The binder covered a largely helical surface of a transcriptional repressor from Curtobacterium. One target helix ran through the site, presenting serine, tyrosine, histidine and arginine side chains, with a second helix and a stretch of strand and loop at its margins. All structures and binding effects described here were computed, and none was measured.

Target sequence: MATDGSVVHREQRRHTDCVLAALREVRRATVQELYRSLRGAGDPISLSTVYREVHRLVAVGRVREVVLPGEAVYLLPGDDLFVCDQCGRIEEVPLRRLAVIQDADFFAQAEALTVHGRCADCDR

Starting minibinder, of 67 residues: QKNSSLSEEDAKKIIEYYQKQLKENPKKTKKKIKEDLKELEEDMKEYPGVSSFSKLYEKLKKLLKNN

The two are predicted to dock like this:
Amino acid sequence: MATDGSVVHREQRRHTDCVLAALREVRRATVQELYRSLRGAGDPISLSTVYREVHRLVAVGRVREVVLPGEAVYLLPGDDLFVCDQCGRIEEVPLRRLAVIQDADFFAQAEALTVHGRCADCDR
Amino acid sequence: QKNSSLSEEDAKKIIEYYQKQLKENPKKTKKKIKEDLKELEEDMKEYPGVSSFSKLYEKLKKLLKNN
Repeated sequence: MATDGSVVHREQRRHTDCVLAALREVRRATVQELYRSLRGAGDPISLSTVYREVHRLVAVGRVREVVLPGEAVYLLPGDDLFVCDQCGRIEEVPLRRLAVIQDADFFAQAEALTVHGRCADCDR
Repeated sequence: QKNSSLSEEDAKKIIEYYQKQLKENPKKTKKKIKEDLKELEEDMKEYPGVSSFSKLYEKLKKLLKNN
């Protein structure tokens, strides 16, 4: 049977779908970039609602948070990442395959890897 | 290490937005802040390990108290 009070938050379920769709389109975004994208598409969402939705989605594993200098960016879950702590460049790198890890499917279930470092351009 | 959290700039910008709105329409804005606080209380209850909710909660609570 239908259960209790979750129905009351139908608007938040729509915001969840919109946030996920926006991240599918832009691939990476700060909360403010998501906010501007959603407003530009006609969603009357507030900045505080985007903030809460994004962090809720991170908590349940549907959005991935990557910390950059001075900000956080959000992505849909995917492959392993290399992150430059100097310039904030993010690259998808199949680190589990490059490290000769034989069960890439197992690591995809556990969690994708994130490696922080400095890219060649910042190391010049 | 500076990979602390995270969304402090976003929380700061939410506070700045409300500070401007409090000058323009204090009663309506206080009502919206109180609604955000109630939503954050639910988020914090359901996700107690998510520091971004408590960080915004404390900032909004302080903002309401000072106005």

In the starting model, the binder's first helix set Asp10 and Ile14 against target Tyr51. Its second helix offered acidic side chains to target Ser48, Arg52 and Arg56, and its third brought Ser52, Phe53 and Leu56 to the region around target Tyr51 and His55. This design was the initial running best.

For tryptophan in place of Ile14 with aspartate in place of Tyr47, the model expected binding to fall sharply. Binder Ile14 had nestled against target Leu47, Ser48 and Tyr51, while Tyr47, in a binder loop, had lain on target Arg56 and Val60. The mutant could not be placed reliably. Crowding by the indole or loss of the tyrosine's broad surface could each have been responsible.

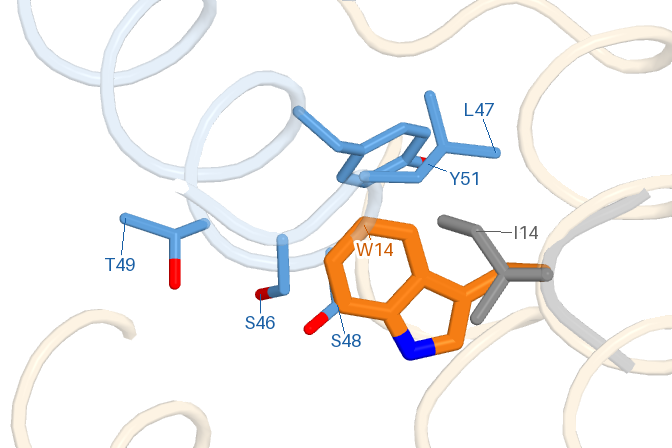
Tryptophan (orange) in place of Ile14 (gray), overlaid on the earlier pose, with target residues including Leu47, Ser48 and Tyr51 in blue. Throughout, dashed lines are the polar contacts of just the one model drawn; some don't hold up in repeat predictions, and the text doesn't count them.

Methionine in place of Asp10 and asparagine in place of Ile14 were evaluated together, and the mutant was predicted to bind far more loosely than the running best. Binder Asp10 had rested against target Val31 and Tyr51. The pair removed a charge there and put a polar amide into the mostly nonpolar contact nearby. No dependable complex emerged, and the two effects could not be separated.

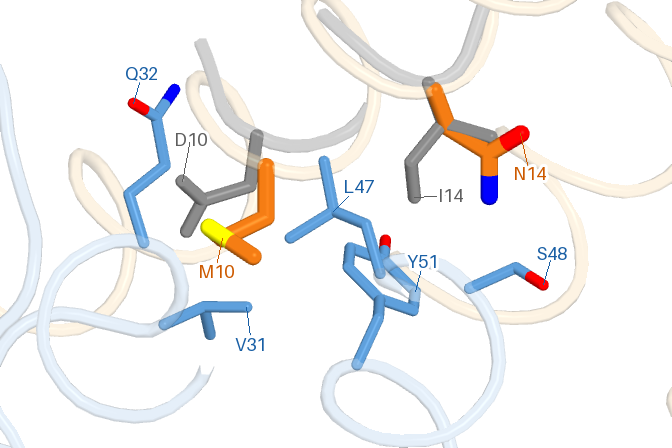
Methionine in place of Asp10 and asparagine in place of Ile14, overlaid on the earlier pose near target Val31, Leu47 and Tyr51.

Isoleucine in place of Asp10, compared with the running best, produced much looser predicted binding. The contacts with target Val31 and Tyr51 gave way to an uncertain arrangement. Although those neighbors might seem to invite a hydrophobic partner, the position apparently preferred a polar group or disfavored branching near the backbone.

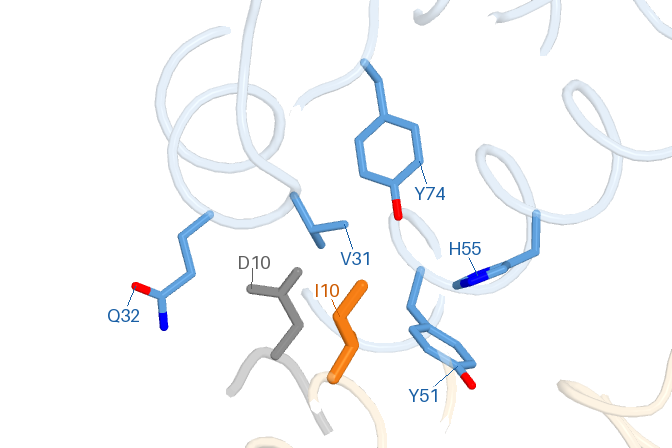
Isoleucine in place of Asp10, with target Val31, Tyr51, His55 and Tyr74.

For glycine in place of Leu40, the model expected a steep drop in binding. The leucine, on the binder's second helix, had leaned against target Arg52, and the mutant had no well-defined placement. Glycine offers no side chain for packing and tends to destabilize helices, and either property may have mattered.

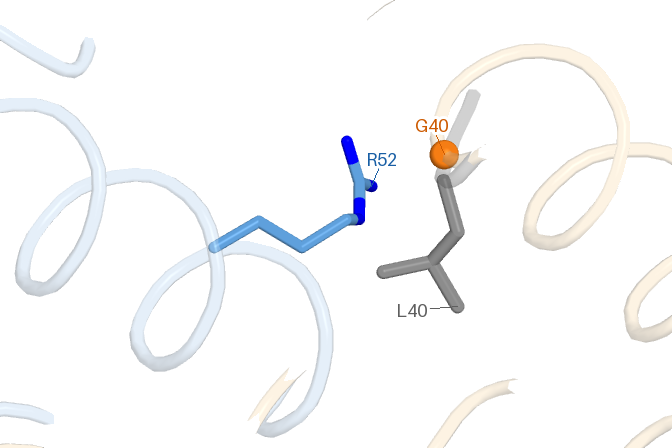
Glycine in place of Leu40, overlaid on the earlier pose beside target Arg52.

The next mutant carried tyrosine in place of Ile14 and tryptophan in place of Glu39, and was modelled as a looser binder than the running best. Binder Glu39 had formed a salt bridge with target Arg52, which tryptophan could not reproduce, and tyrosine needed more room than isoleucine beside target Leu47 and Tyr51. The new geometry was uncertain, and neither substitution could be singled out.

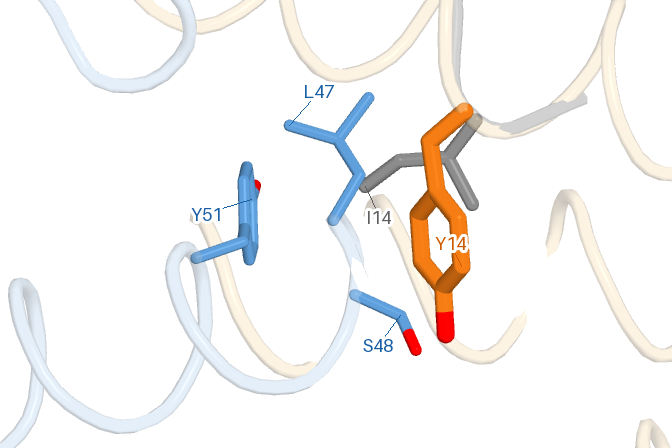
Tyrosine in place of Ile14, overlaid on the earlier pose with target Leu47, Ser48 and Tyr51.

Aspartate in place of Ser52 produced weaker predicted binding than the running best. The binder's serine had fitted against target Tyr51 and His55, making a backbone hydrogen bond to the former and a further hydrogen bond to the latter. The mutant's contacts were unresolved, but a larger, charged group plausibly suited such close quarters poorly.

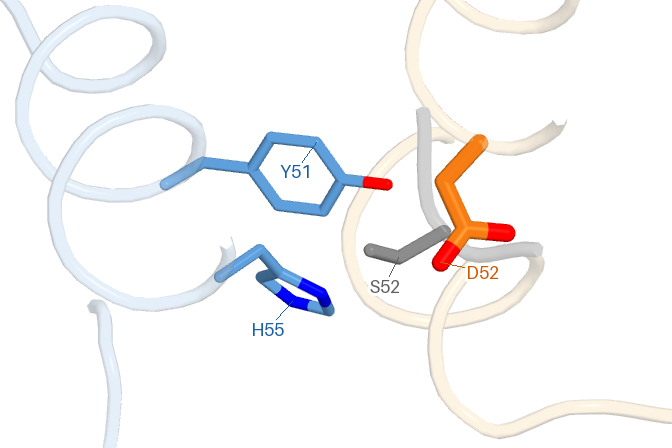
Aspartate in place of Ser52, with target Tyr51 and His55.

For histidine in place of Glu9 with serine in place of Asp36, the model expected binding to fall greatly. Binder Glu9 had only grazed target Gly70, whereas Asp36 had hydrogen-bonded to target Ser48. No trustworthy arrangement resulted. Serine may have been too short to keep that bond, although both substitutions also removed negative charge from a binder facing arginines.

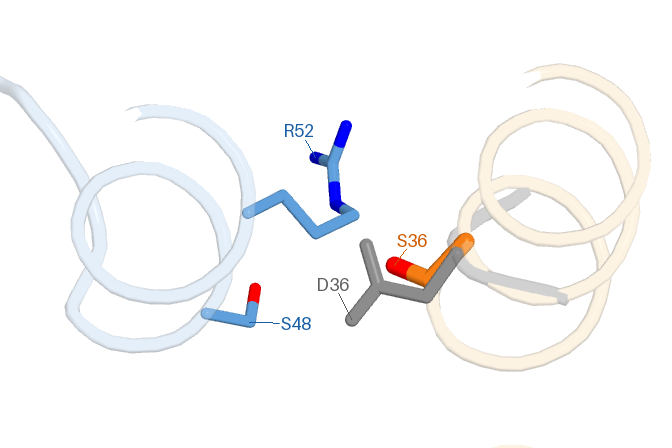
Serine in place of Asp36, overlaid on the earlier pose near target Ser48 and Arg52.

Glutamine in place of Leu40 was evaluated, and the mutant was predicted to bind about as tightly as the running best. The binder sat differently, exchanging the leucine's contact with target Arg52 for a hydrogen bond to target Ser48. Set beside the glycine result, this suggested that a substantial, helix-compatible side chain mattered more than strict hydrophobicity. Leucine was retained.

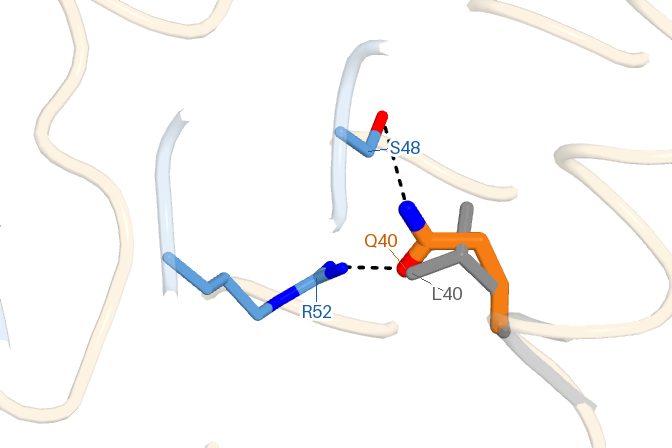
Glutamine in place of Leu40, with the earlier binder overlaid on the new pose beside target Ser48 and Arg52.

Isoleucine in place of Leu56, compared with the running best, produced looser computed binding. The leucine had reached from the binder's third helix to target Tyr51, and its isomer yielded no convincing complex. Since the two are alike in size and hydrophobicity, the position of the branch probably made the difference.

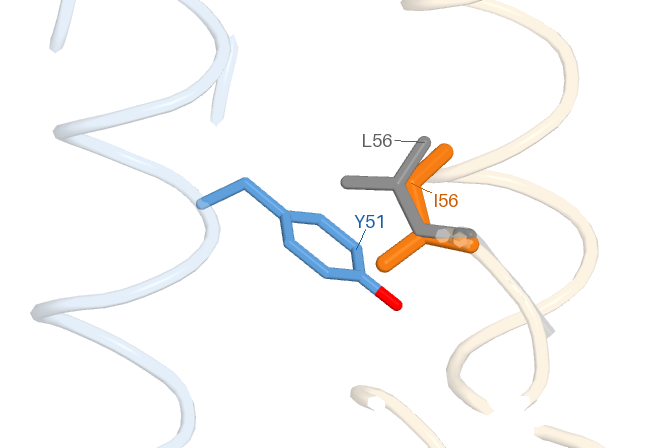
Isoleucine in place of Leu56, beside target Tyr51.

For alanine in place of Ser7, the model expected binding to rise. The binder's serine had merely brushed target Tyr51 and His55, and alanine made no persistent contact, so contacts did not explain the gain. Alanine may instead have steadied the binder's first helix. This mutant became the running best.

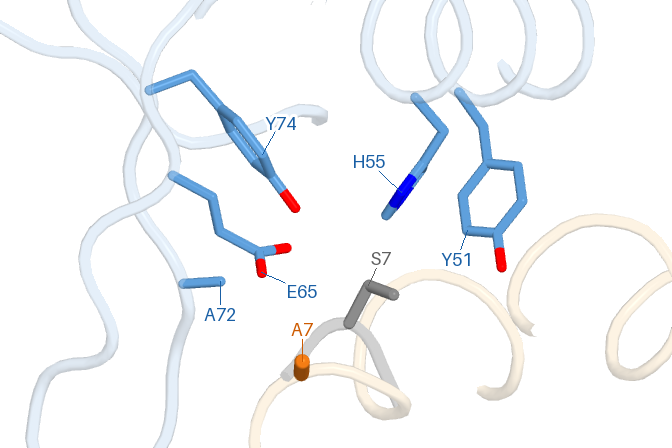
Alanine in place of Ser7, with target Tyr51, His55 and Tyr74.

Phenylalanine in place of Leu6 was evaluated on that background, and predicted binding stayed about level. In the running best, this binder loop residue had touched target Val67 and Gly70, while the ring lay along target Gly70, Glu71 and Ala72. One patch of contact seemed to have been traded for another of similar worth, and the mutant was set aside.

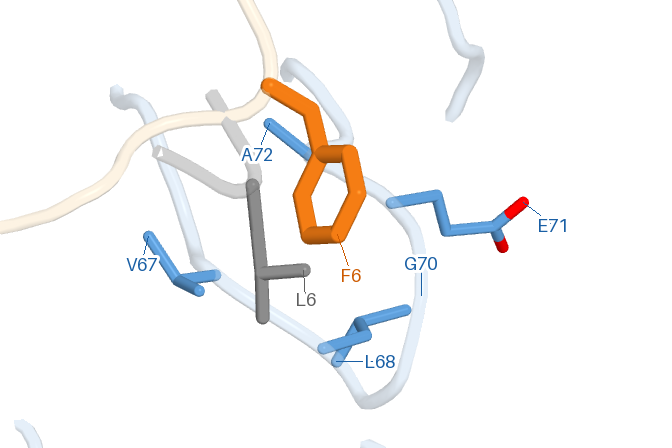
Phenylalanine in place of Leu6, with target Val67, Gly70, Glu71 and Ala72.

Aspartate in place of Ser52, now in the binder carrying Ala7, produced far looser predicted binding than the running best. The hydrogen bonds to target Tyr51 and His55 survived, and binder Asp10 gained one to target Tyr74, but residue 52 no longer packed against target Tyr51. The bonds apparently could not offset a poorer fit or the cost of partly burying a carboxylate.

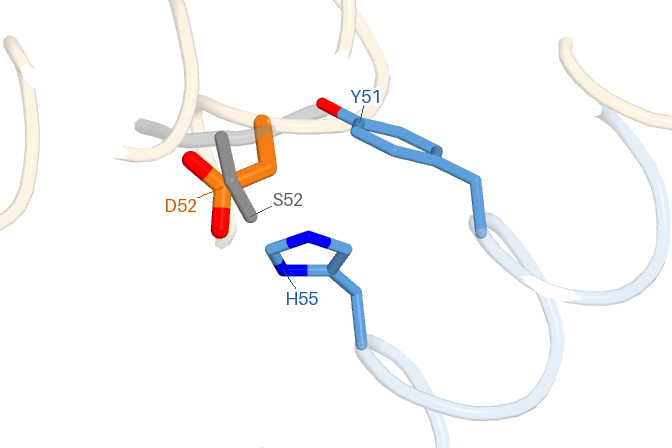
Aspartate in place of Ser52, beside target Tyr51 and His55.

For tyrosine in place of Asp43, the model expected a large loss of binding. This binder aspartate had formed a salt bridge with target Arg56 in the starting design and with target Arg52 in the running best. The mutant found no settled position, probably because a bulky neutral ring could not supply that charge pairing.

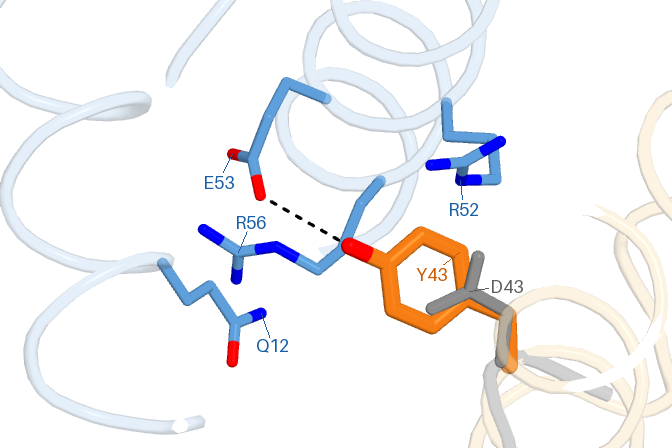
Tyrosine in place of Asp43, with target Arg52, Glu53 and Arg56.

Phenylalanine in place of Leu6 was then evaluated with glutamate in place of Tyr17, giving a tighter predicted binder than the running best. The phenylalanine again covered target Gly70, Glu71 and Ala72. Binder Tyr17 had made no lasting contact, and Glu17 only skimmed target Tyr35. Because phenylalanine alone had been neutral, the gain appeared to require the glutamate, by itself or in combination, though its faint contact did not show why. Both substitutions were carried forward.

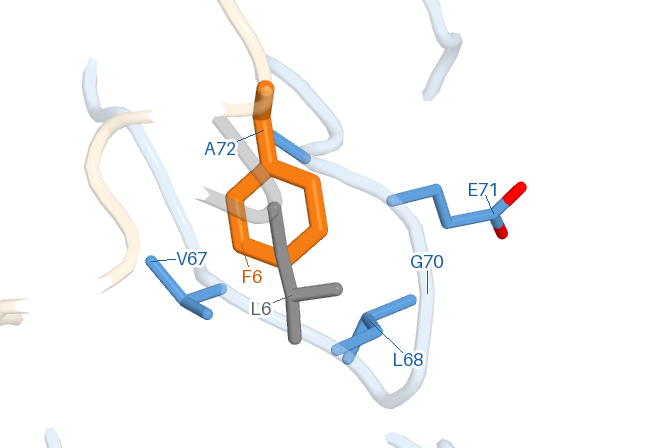
Phenylalanine in place of Leu6, near target Gly70, Glu71 and Ala72.

Glutamine in place of Asp36, compared with the new running best, produced roughly equivalent predicted binding. It kept the hydrogen bond to target Ser48, pressed against that residue and also bonded to target Thr49, while binder Tyr18 came to rest on target Ser48. The added contacts may only have balanced the lost charge and greater flexibility. Aspartate stayed.

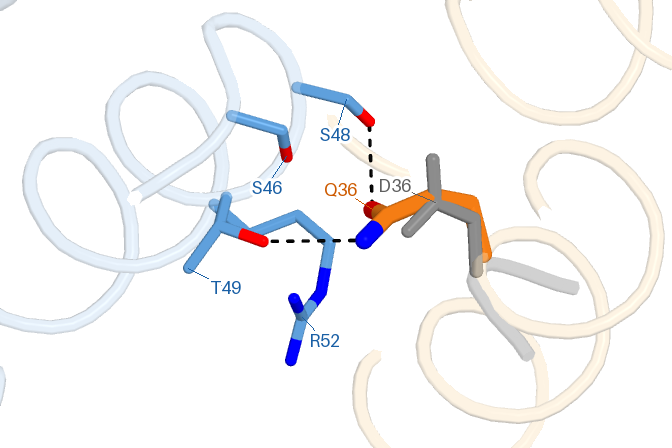
Glutamine in place of Asp36, with target Ser48, Thr49 and Arg52.

For isoleucine in place of Phe6 with lysine in place of Tyr47, the model expected binding to fall steeply. Binder Phe6 had lain along target Gly70 to Ala72, and binder Tyr47 across target Arg56, Ala59 and Val60. Without these rings the complex was poorly defined. Both mutants lacking Tyr47 fared badly, but each carried a second substitution, leaving its role unproven.

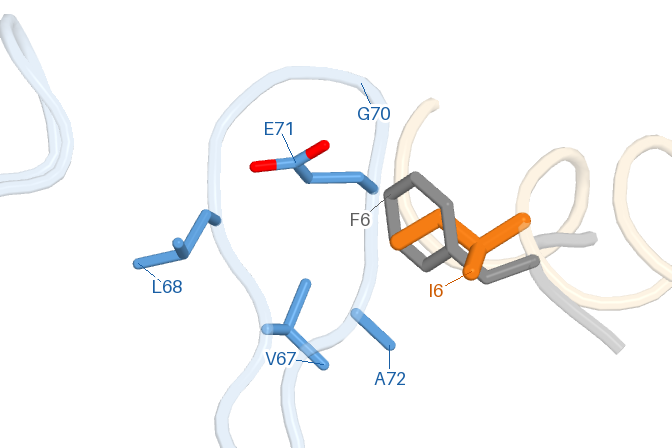
Isoleucine in place of Phe6, with target Val67, Gly70, Glu71 and Ala72.

Glutamate in place of Asp10 was evaluated, and the mutant was predicted to bind more tightly than the running best. Glutamate preserved the contacts with target Val31 and Tyr51, added packing against target Tyr74, and hydrogen-bonded to target His55 and Tyr74. The extra methylene seemingly carried the same charge within reach of these polar partners. The substitution was kept.

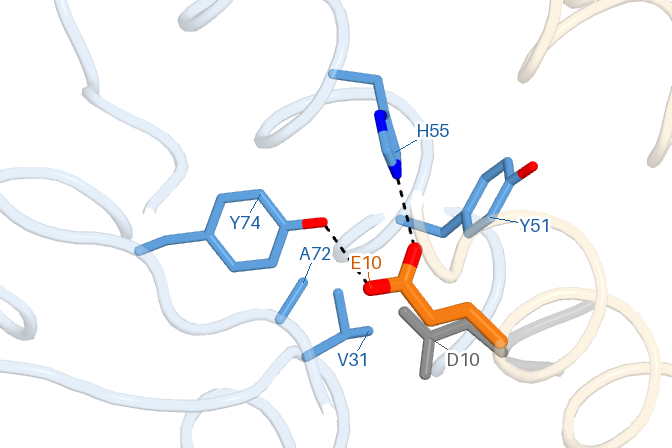
Glutamate in place of Asp10, with target Val31, Tyr51, His55 and Tyr74.

Phenylalanine in place of Ser52 produced far looser computed binding than the running best. The serine's hydrogen bonds to target Tyr51 and His55 were lost, and the binder adopted another pose, with the ring against target Leu95 and Val115. As with aspartate, the original site appeared to have little room for anything larger than serine.

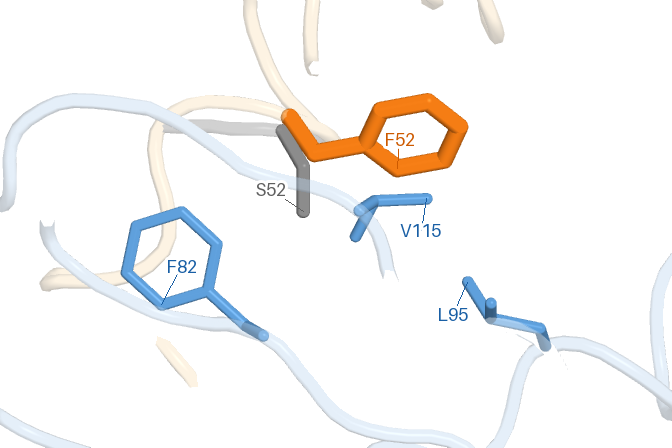
Phenylalanine in place of Ser52, with the earlier binder overlaid on the new pose near target Phe82, Leu95 and Val115.

The best design overall carried phenylalanine in place of Leu6, alanine in place of Ser7, and glutamate in place of both Asp10 and Tyr17. It was predicted to bind far better than the start, through a confidently modelled interface.

Final sequence: QKNSSFAEEEAKKIIEEYQKQLKENPKKTKKKIKEDLKELEEDMKEYPGVSSFSKLYEKLKKLLKNN

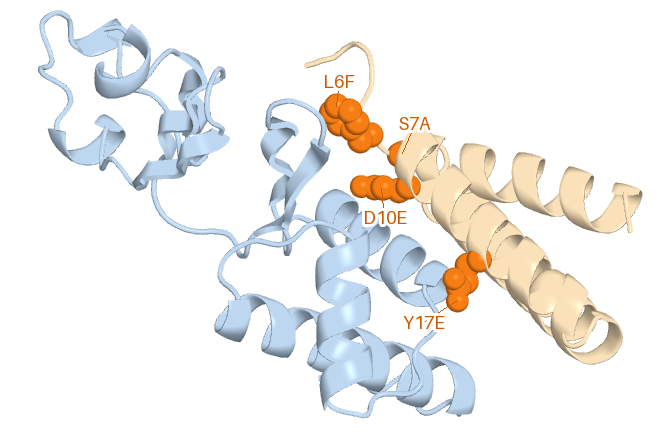
The final complex, with the target pale blue, the binder pale orange and the substituted side chains as orange spheres.

The predictions favored a binder fitted closely around target Tyr51 and His55, with glutamate at binder position 10, isoleucine at 14, a small serine at 52 and leucine at 56. Along the binder's second helix they favored a hydrogen-bonding aspartate or glutamine at 36 for target Ser48, leucine or glutamine at 40, and an acid at 43, and perhaps at 39, for target Arg52. Binder Tyr47 and the unvaried Phe53 gave aromatic cover around target Arg56, though their separate contributions were unknown. At the binder's periphery, Ala7 and the pairing of Phe6 with Glu17 were preferred. The predictions disfavored isoleucine at binder position 10 or 56, glycine at 40, a neutral ring at 43, and added bulk or charge at 52. Less certainly, since they occurred only in double mutants, they also argued against aromatic or polar replacements at 14 and charged ones at 47.